Reading a Sigma Factor's Surface Through a Nanobody

What does a binder meet when it settles on this protein? Mostly the sides of helices, with a little loop at one edge. Greasy side chains and small polar ones sit side by side there, and acidic residues are scattered among and around them. So the surface offers two things at once: places to bury a side chain, and negative charges to answer. The target is an RNA polymerase sigma factor of the Sigma-70 family, from Armatimonadota, and the sequence shown may be only one domain of it. Sigma factors guide bacterial RNA polymerase to the promoters where transcription starts.

The binder is a nanobody, a single antibody domain that makes contact largely through three loops, the CDRs. Every structure here, and every stated effect on binding, comes from a prediction model and not from a laboratory test. Residues are numbered sequentially along each chain as shown.

Target: MAARQMEDVWRRFKGSGDSRARDAIINNYAYLVKITAGRVVSNLPPNLEREDLYTAGSMGLIKAVDQFDPGRQVKFETYAIALIRGAILESLREEDWVPRSIRERAKTLERAFFELELSLGRPPKED

Starting nanobody: QVQLQESGGGLVQAGGSLRLSCAASGNISGELSRGWYRQAPGKERELVAGISRRGRIKYADSVKGRFTISRDNAKNTVYLQMNSLKPEDTAVYYCAVFIREPTPDQPLRWYWGQGTQVTVSS

Predicted structure:
């Protein structure tokens, strides 16, 4: 039932560009932003507002929803987590409000994820 | 429950200006950010401009220097001033708010307006 309902929602969005279907998908998967931001925050100084990571991560989720091909043999969650994490780390590197110490930590995290992806031959799963 | 109402779209010649408004109603106490997205036919919806609850602003590279986001907290309204408009700016413009809901577990949620058409003729 739920899997068939989500499949129908994806078909509606990708087939006709139905904006209500798109919004439903985004909100259905928004919990991945909290999970992914939580993982990144655990490696950062405690004085950063994690809510600012939520906004950046949600933009990564939107990109994931817009770009995902449901015909692929990859789970959406796996694809989305990678884009959410990338958007969070990019935001920490480039935005003017981010303290320098946090910016340097983000570079270290990006290198670690890049090296892990090379050793696995795929994007790392969150777990 | 949050509802968003855009206004200010229309037809304008290249080089012209428009100002979009987005009034929010309902409970936005958990707001994390507000912004404007746009979608041209056959293209993906893209961020145009965003403003966080702390006032931090981000622009798409394609609009930097031409567009300005601002807000009026007393009216719960966000504005997008669009100057030096180009035909490439033609799109439906959606305002959005991103919220941490005040319910248990505090889920994150996007709310969207219905969109307003901006058409820039050459």
């Amino acid at each position: 039932m739920a899997a068939r309902q989500m499949e129908d929602v994806w078909r509606r969005f990708k087939g006709s560009g139905d904006s209500r279907a798109r919004d439903a998908i985004i909100n259905n998967y928004a919990y991945l932003v909290k999970i992914t931001a939580g993982r990144v925050v655990s490696n950062l100084p405690p004085n950063l507002e994690r809510e600012d990571l939520y906004t950046a991560g949600s933009m990564g989720l939107i990109k994931a929803v817009d770009q995902f091909d449901p015909g692929r043999q990859v789970k959406f969650e796996t694809y989305a987590i990678a884009l959410i994490r990338g958007a969070i780390l990019e935001s920490l590197r480039e935005e003017d409000w981010v303290p320098r110490s946090i910016r340097e930590r983000a570079k270290t995290l990006e290198r670690a994820f890049f090296e892990l992806e090379l050793s696995l031959g795929r994007p790392p799963k969150e777990d | 429950q949050v509802q968003l109402q855009e206004s200010g779209g229309g037809l304008v010649q290249a080089g012209g200006s428009l100002r979009l408004s987005c009034a929010a109603s309902g409970n936005i106490s958990g707001e994390l950010s507000r912004g404007w997205y746009r979608q041209a036919p056959g293209k993906e919806r893209e961020l145009v401009a965003g403003i966080s609850r702390r006032g931090r602003i981000k622009y798409a590279d394609s609009v930097k220097g031409r567009f300005t986001i601002s807000r009026d907290n007393a009216k719960n309204t966000v504005y997008l001033q669009m100057n030096s408009l180009k035909p490439e700016d033609t799109a439906v413009y959606y305002c959005a708010v991103f919220i941490r809901e005040p319910t248990p577990d505090q889920p994150l949620r996007w709310y969207w307006g219905q969109g307003t058409q901006v058409t820039v003729s050459s």

How does the starting nanobody use that surface? In the model, its Arg53, Arg54 and Arg56, all in CDR2, form salt bridges with the target's Glu51, Glu49 and Asp52. From CDR3, Arg100 also pairs with Glu51, while Phe98, Leu108 and Trp110 cover the less charged ground between the target's Ile26 and Ile62. Leu32 and Ser33, in CDR1, rest near the target's Tyr54 and Thr55. Each replacement below is made on the running best, which at first is this starting design.

1. What happens if a charged residue in CDR3 becomes a greasy one of middling size, Arg100Leu? The replacement is expected to hurt badly, and the starting design remains the running best. Arg100 lies against the target's Glu51 and forms a salt bridge with it. With leucine, the model no longer settles on a confident placement, so there are no new contacts to read. A likely reason is that leucine has no charge with which to answer the glutamate.

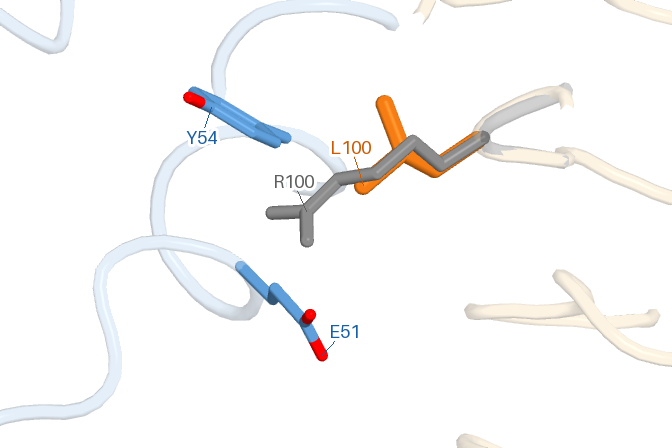
Arg100Leu, laid onto the earlier design's pose, with the target's Glu51 and Tyr54; the old side chain is gray, the new one orange and the target's residues blue. Only one of the repeated predictions is pictured each time, with dashes for its possible hydrogen bonds; only those that persist from model to model count as bonds in the text.

2. Suppose the same position keeps its positive charge but changes its shape: Arg100Lys? This one is expected to help, and it becomes the running best. Lys100 still touches the target's Glu51 and still forms the salt bridge. Small contacts fade elsewhere, namely Leu32 against Glu51 and Arg54's packing against Glu49. Keeping the charge probably matters here, though the contacts don't show why lysine should do better than arginine.

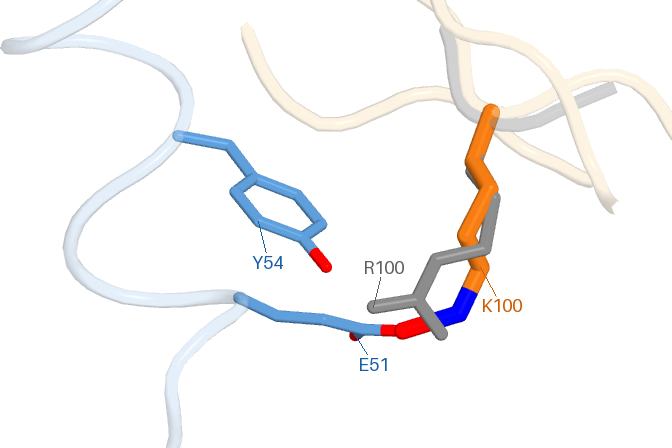
Arg100Lys, with the target's Glu51 and Tyr54.

3. Ser33 sits in CDR1 with a small polar side chain. What if that side chain is removed altogether, Ser33Gly? The design is expected to be far weaker, so the running best stands. Ser33 packs against the target's Thr55 and hydrogen-bonds to it; Gly33 leaves only a trace of contact there. The simplest inference is that glycine has no side chain to fill the spot.

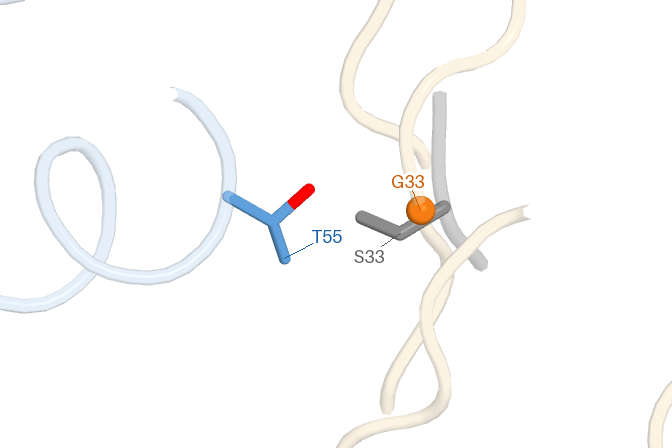
Ser33Gly, with the target's Thr55.

4. Next door in CDR1 is Leu32, a greasy residue. Can the loop do without its side chain, as in Leu32Gly? Serious harm is expected, and the running best is kept. Leu32 packs against the target's Tyr54, and once it is glycine the model finds no placement it trusts. Losing that greasy bulk is a plausible cause, since glycine offers nothing to set against the tyrosine ring.

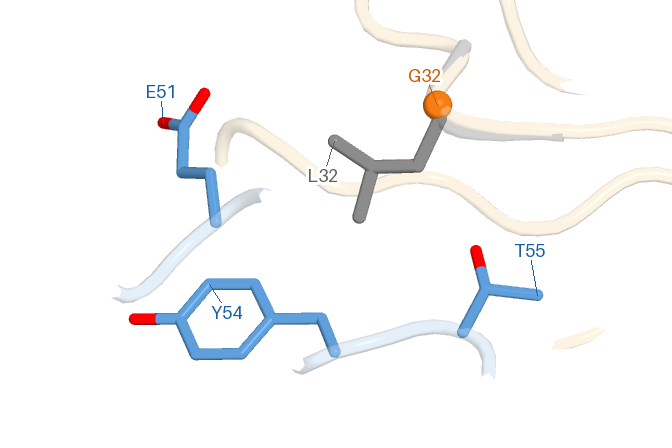
Leu32Gly, laid onto the earlier design's pose, with the target's Glu51, Tyr54 and Thr55.

5. If position 32 holds a greasy side chain, does it matter which one? Try Leu32Met, longer and more flexible. It too is expected to hurt badly, leaving the running best in place. Met32 lies against the target's Glu51 instead of Tyr54, and the binder's Lys100 no longer packs on that same glutamate. A new salt bridge between the binder's Lys58 and the target's Glu95 doesn't rescue the prediction. Perhaps methionine's different shape suits the tyrosine less well.

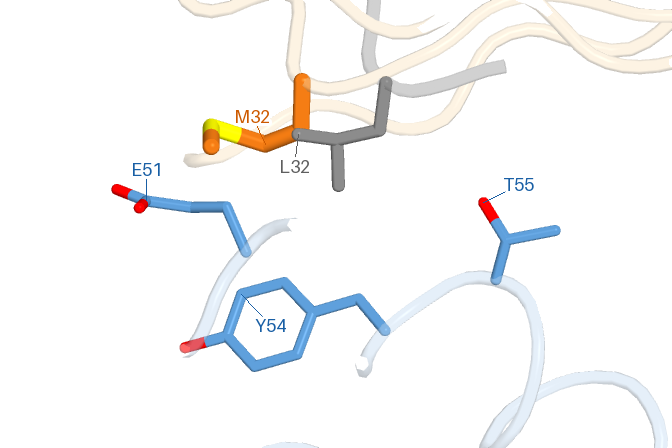
Leu32Met, with the target's Glu51, Tyr54 and Thr55.

6. Back at position 33, what does a bulkier, greasy, branched side chain do: Ser33Ile? The outlook is much worse, and the running best doesn't change. Yet Ile33 touches both Tyr54 and Thr55 of the target, more than serine did. The losses are elsewhere: Arg54 gives up its salt bridge with the target's Glu49, and Phe98 leaves Thr55 and Ser58. Isoleucine may be disturbing its neighbors, but the contacts alone don't settle it.

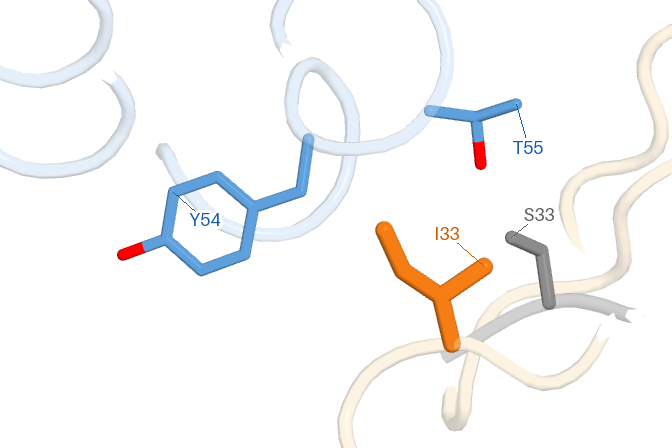
Ser33Ile, with the target's Tyr54 and Thr55.

7. Leu108, in CDR3, is greasy and of moderate size. Would an aromatic ring cover more ground there, as in Leu108Phe? It does cover more, but it is expected to hurt a great deal, and the running best holds. Phe108 keeps leucine's contacts with the target's Val33, Lys34 and Tyr54 and adds Ala30. Meanwhile the binder's Lys100 loses its salt bridge with Glu51, and Arg54 loses its own with Glu49. The larger ring may be costing the interface its charge pairs.

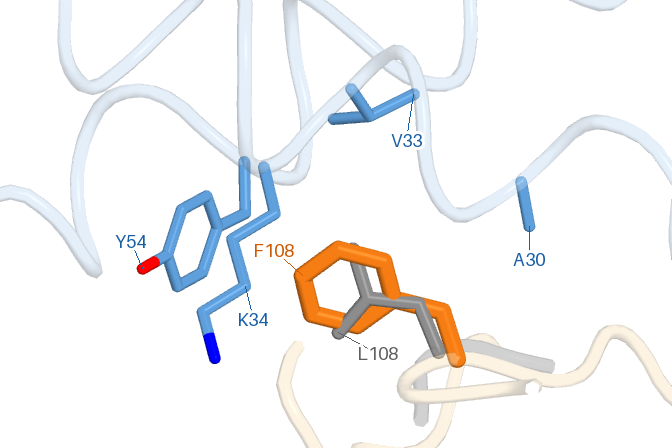
Leu108Phe, with the target's Ala30, Val33, Lys34 and Tyr54.

8. Phe98, also in CDR3, is already aromatic. What if the ring gives way to a smaller, branched side chain, Phe98Ile? A large loss is expected, and the running best remains. Phenylalanine packs against the target's Tyr54, Thr55 and Ser58, whereas Ile98 only grazes all three. New contacts from the binder's Lys58 to the target's Glu95 don't make up for it. The likely reason is size: isoleucine has less surface to lay against the helix.

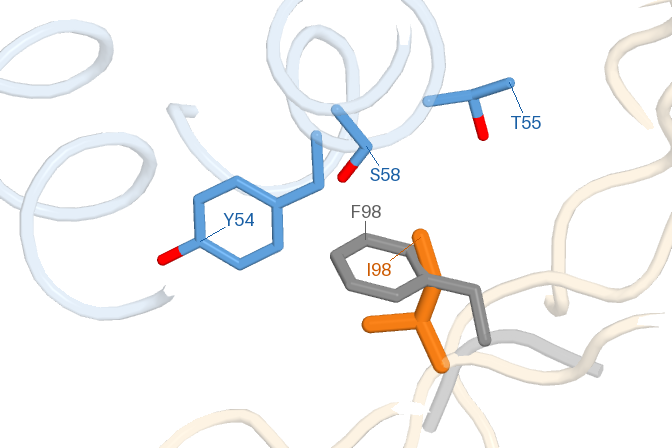
Phe98Ile, with the target's Tyr54, Thr55 and Ser58.

9. Near the end of CDR3, Arg109 is long and positively charged. Could a neutral aromatic residue take its place, Arg109Tyr? The replacement is expected to do great harm, so the running best is unchanged. Arg109 packs against the target's Asn27, and with Tyr109 the model has no placement it is sure of. One contact with a neutral residue doesn't explain so large an effect, and the cause stays open.

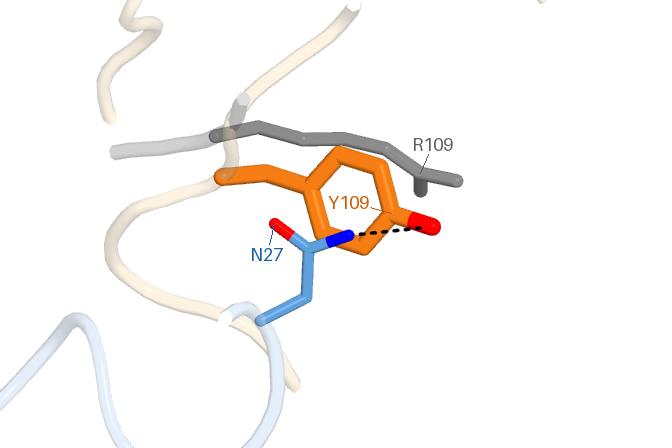
Arg109Tyr, with the target's Asn27.

10. One more question for position 32: is a slightly shorter greasy side chain enough, Leu32Val? Here again the design is expected to fare far worse, and the running best stays. Val32 still packs against the target's Tyr54, so the local contact survives. Around it, Phe98 leaves Thr55, and Lys100 shifts its packing from Glu51 to Tyr54. Valine's smaller size may be letting the neighbors move, though the listed contacts explain little of the drop.

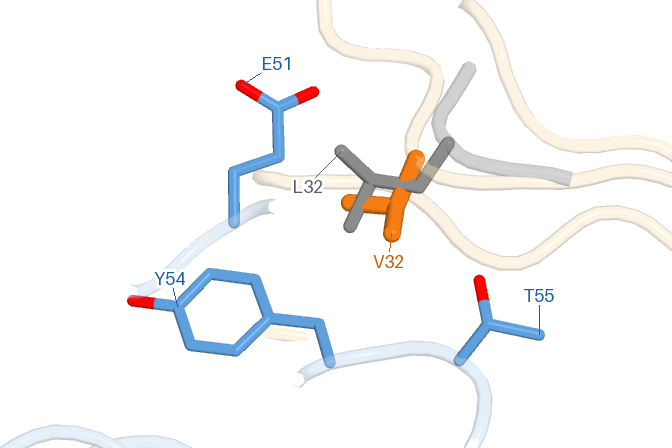
Leu32Val, with the target's Glu51, Tyr54 and Thr55.

11. Ser52, in CDR2, has no steady contact with the target. Can adding a single methyl group there matter, as in Ser52Thr? It is expected to help, and this design becomes the running best. Thr52 now just reaches the target's Thr55. The extra methyl may supply a little more contact, but so faint a touch is a thin explanation for the gain.

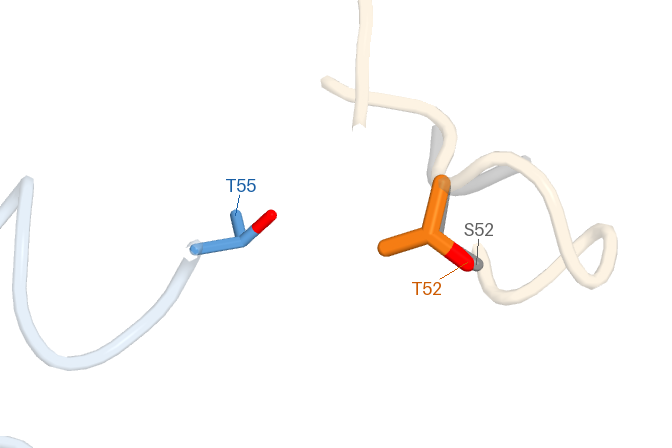
Ser52Thr, with the target's Thr55.

12. Trp110, in CDR3, carries the largest side chain of all. Can a greasy residue without a ring replace it, Trp110Ile? Severe damage is expected, and the running best is retained. Trp110 packs against the target's Ile26, Ser58 and Ile62, and its backbone hydrogen-bonds to Asn27. With Ile110, the model can't commit to a pose. Isoleucine probably covers too little of the ground that the broad aromatic ring did.

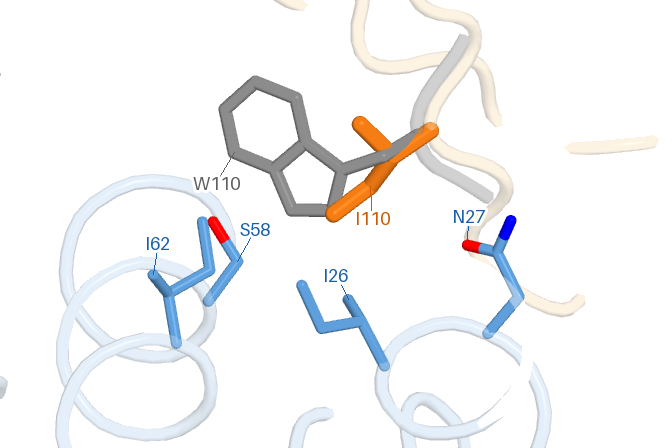
Trp110Ile, laid onto the earlier design's pose, with the target's Ile26, Asn27, Ser58 and Ile62.

13. If isoleucine is tried at position 98, why not its unbranched relative, Phe98Leu? This replacement is expected to hurt, though less than isoleucine did, and the running best stands. Leu98 keeps the target's Tyr54 and Ser58 but gives up Thr55. That fits the earlier inference about size: leucine is greasy, yet it covers less than phenylalanine's ring.

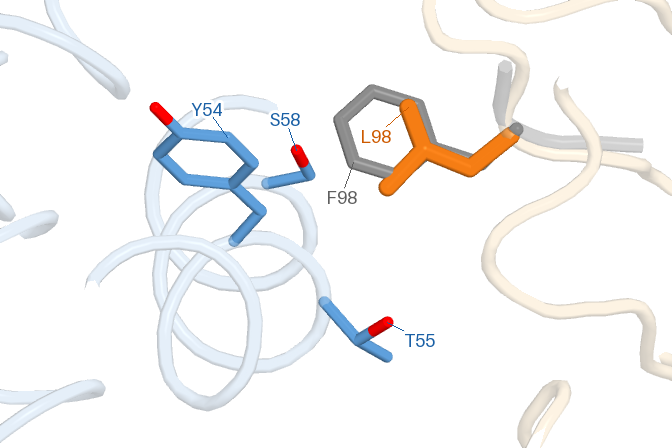
Phe98Leu, with the target's Tyr54, Thr55 and Ser58.

14. Position 33 has been tried with no side chain and with a branched one. What about the largest aromatic, Ser33Trp? It is expected to help, and it becomes the running best. Trp33 gives up serine's hydrogen bond to the target's Thr55 but packs against both Thr55 and Met59, and the binder's Trp110 now reaches Met59 too. In exchange, Leu47 leaves Met59 and Arg56 loses its salt bridge with Asp52. The broad aromatic surface may be what outweighs those losses.

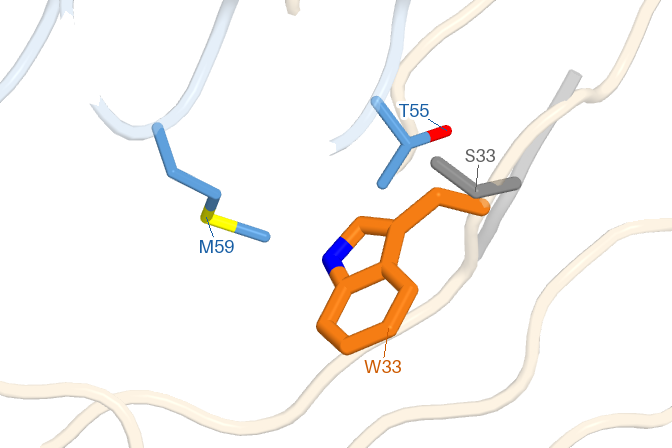
Ser33Trp, with the target's Thr55 and Met59.

15. Now two replacements arrive together: Trp33Thr, which returns CDR1 to a small polar side chain, and Trp110Tyr, which trades one aromatic for another in CDR3. What does the pair do? Together they are expected to help, and the design is the new running best. The whole nanobody shifts on the target. Thr33 packs against Tyr54 rather than Thr55 and Met59. Tyr110 keeps its hydrogen bonds to Asn27 and Ser58, the first through its backbone, and packs against Ile26, Ala30, Ser58 and Leu61. Phe98 loses Thr55 and Ser58, while the binder's Glu44 gains a hydrogen bond to Gln67. Tyrosine's ring and polar group plausibly suit this mixed patch, but neither replacement was tried alone, so the credit can't be divided.

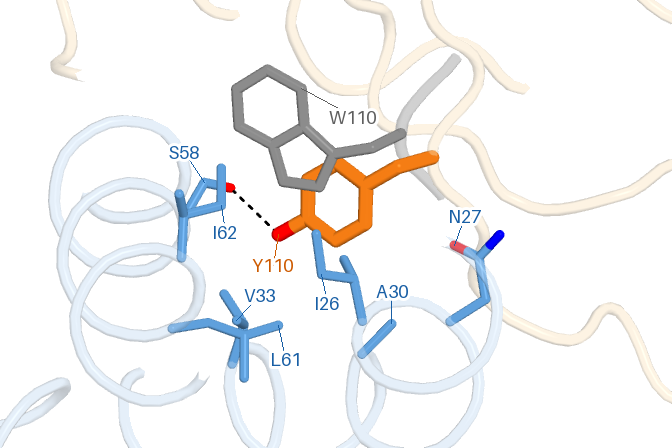
Trp110Tyr, with the target's Ile26, Asn27, Ala30, Val33, Ser58, Leu61 and Ile62.

This last design is the overall best, and it is expected to bind far better than the starting one. It differs from the start by Ser33Thr, Ser52Thr, Arg100Lys and Trp110Tyr.

Final nanobody: QVQLQESGGGLVQAGGSLRLSCAASGNISGELTRGWYRQAPGKERELVAGITRRGRIKYADSVKGRFTISRDNAKNTVYLQMNSLKPEDTAVYYCAVFIKEPTPDQPLRYYWGQGTQVTVSS

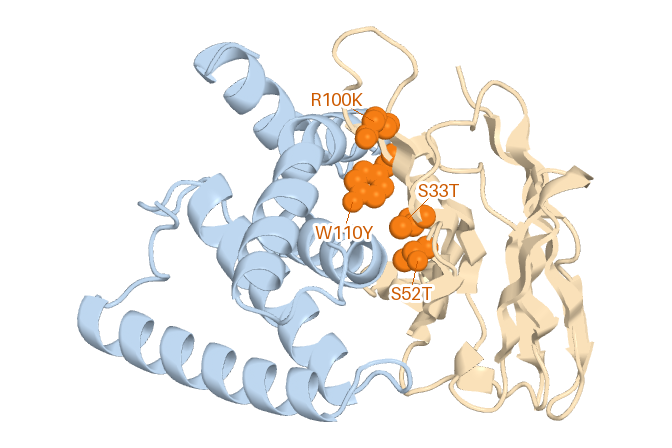
The whole final complex, with the target in pale blue, the binder in pale orange and the side chains that differ from the start as orange spheres.

So what does this target want from a binder? The predictions favor positive charge facing its acidic residues. In the final model, the binder's Arg53 pairs with Glu51, Arg54 and Arg56 with Asp52, and Lys58 with Glu95. At position 100 they favor lysine over arginine and strongly disfavor leucine, although Lys100 has no listed contact in the final pose.

Between those charges, the greasy and aromatic positions look exacting. Position 32 favors leucine over glycine, methionine and valine, and position 98 favors phenylalanine over leucine and, by a wider margin, isoleucine. Position 108 favors leucine over the larger phenylalanine. Position 110 appears to need an aromatic: isoleucine fares badly, while tyrosine does well, but only alongside Thr33. Arginine is favored over tyrosine at 109, for reasons the contacts leave unclear.

Position 33 resists a simple rule. Glycine and isoleucine are disfavored, tryptophan helps by itself, and threonine helps in company with Tyr110. At position 52, threonine is modestly supported by one trial and a faint contact. The things to avoid, on these predictions, are removing side chains from CDR1, dropping the charge at position 100, and assuming that a greasy residue of another shape will do, since an added contact in one place can come with losses in another.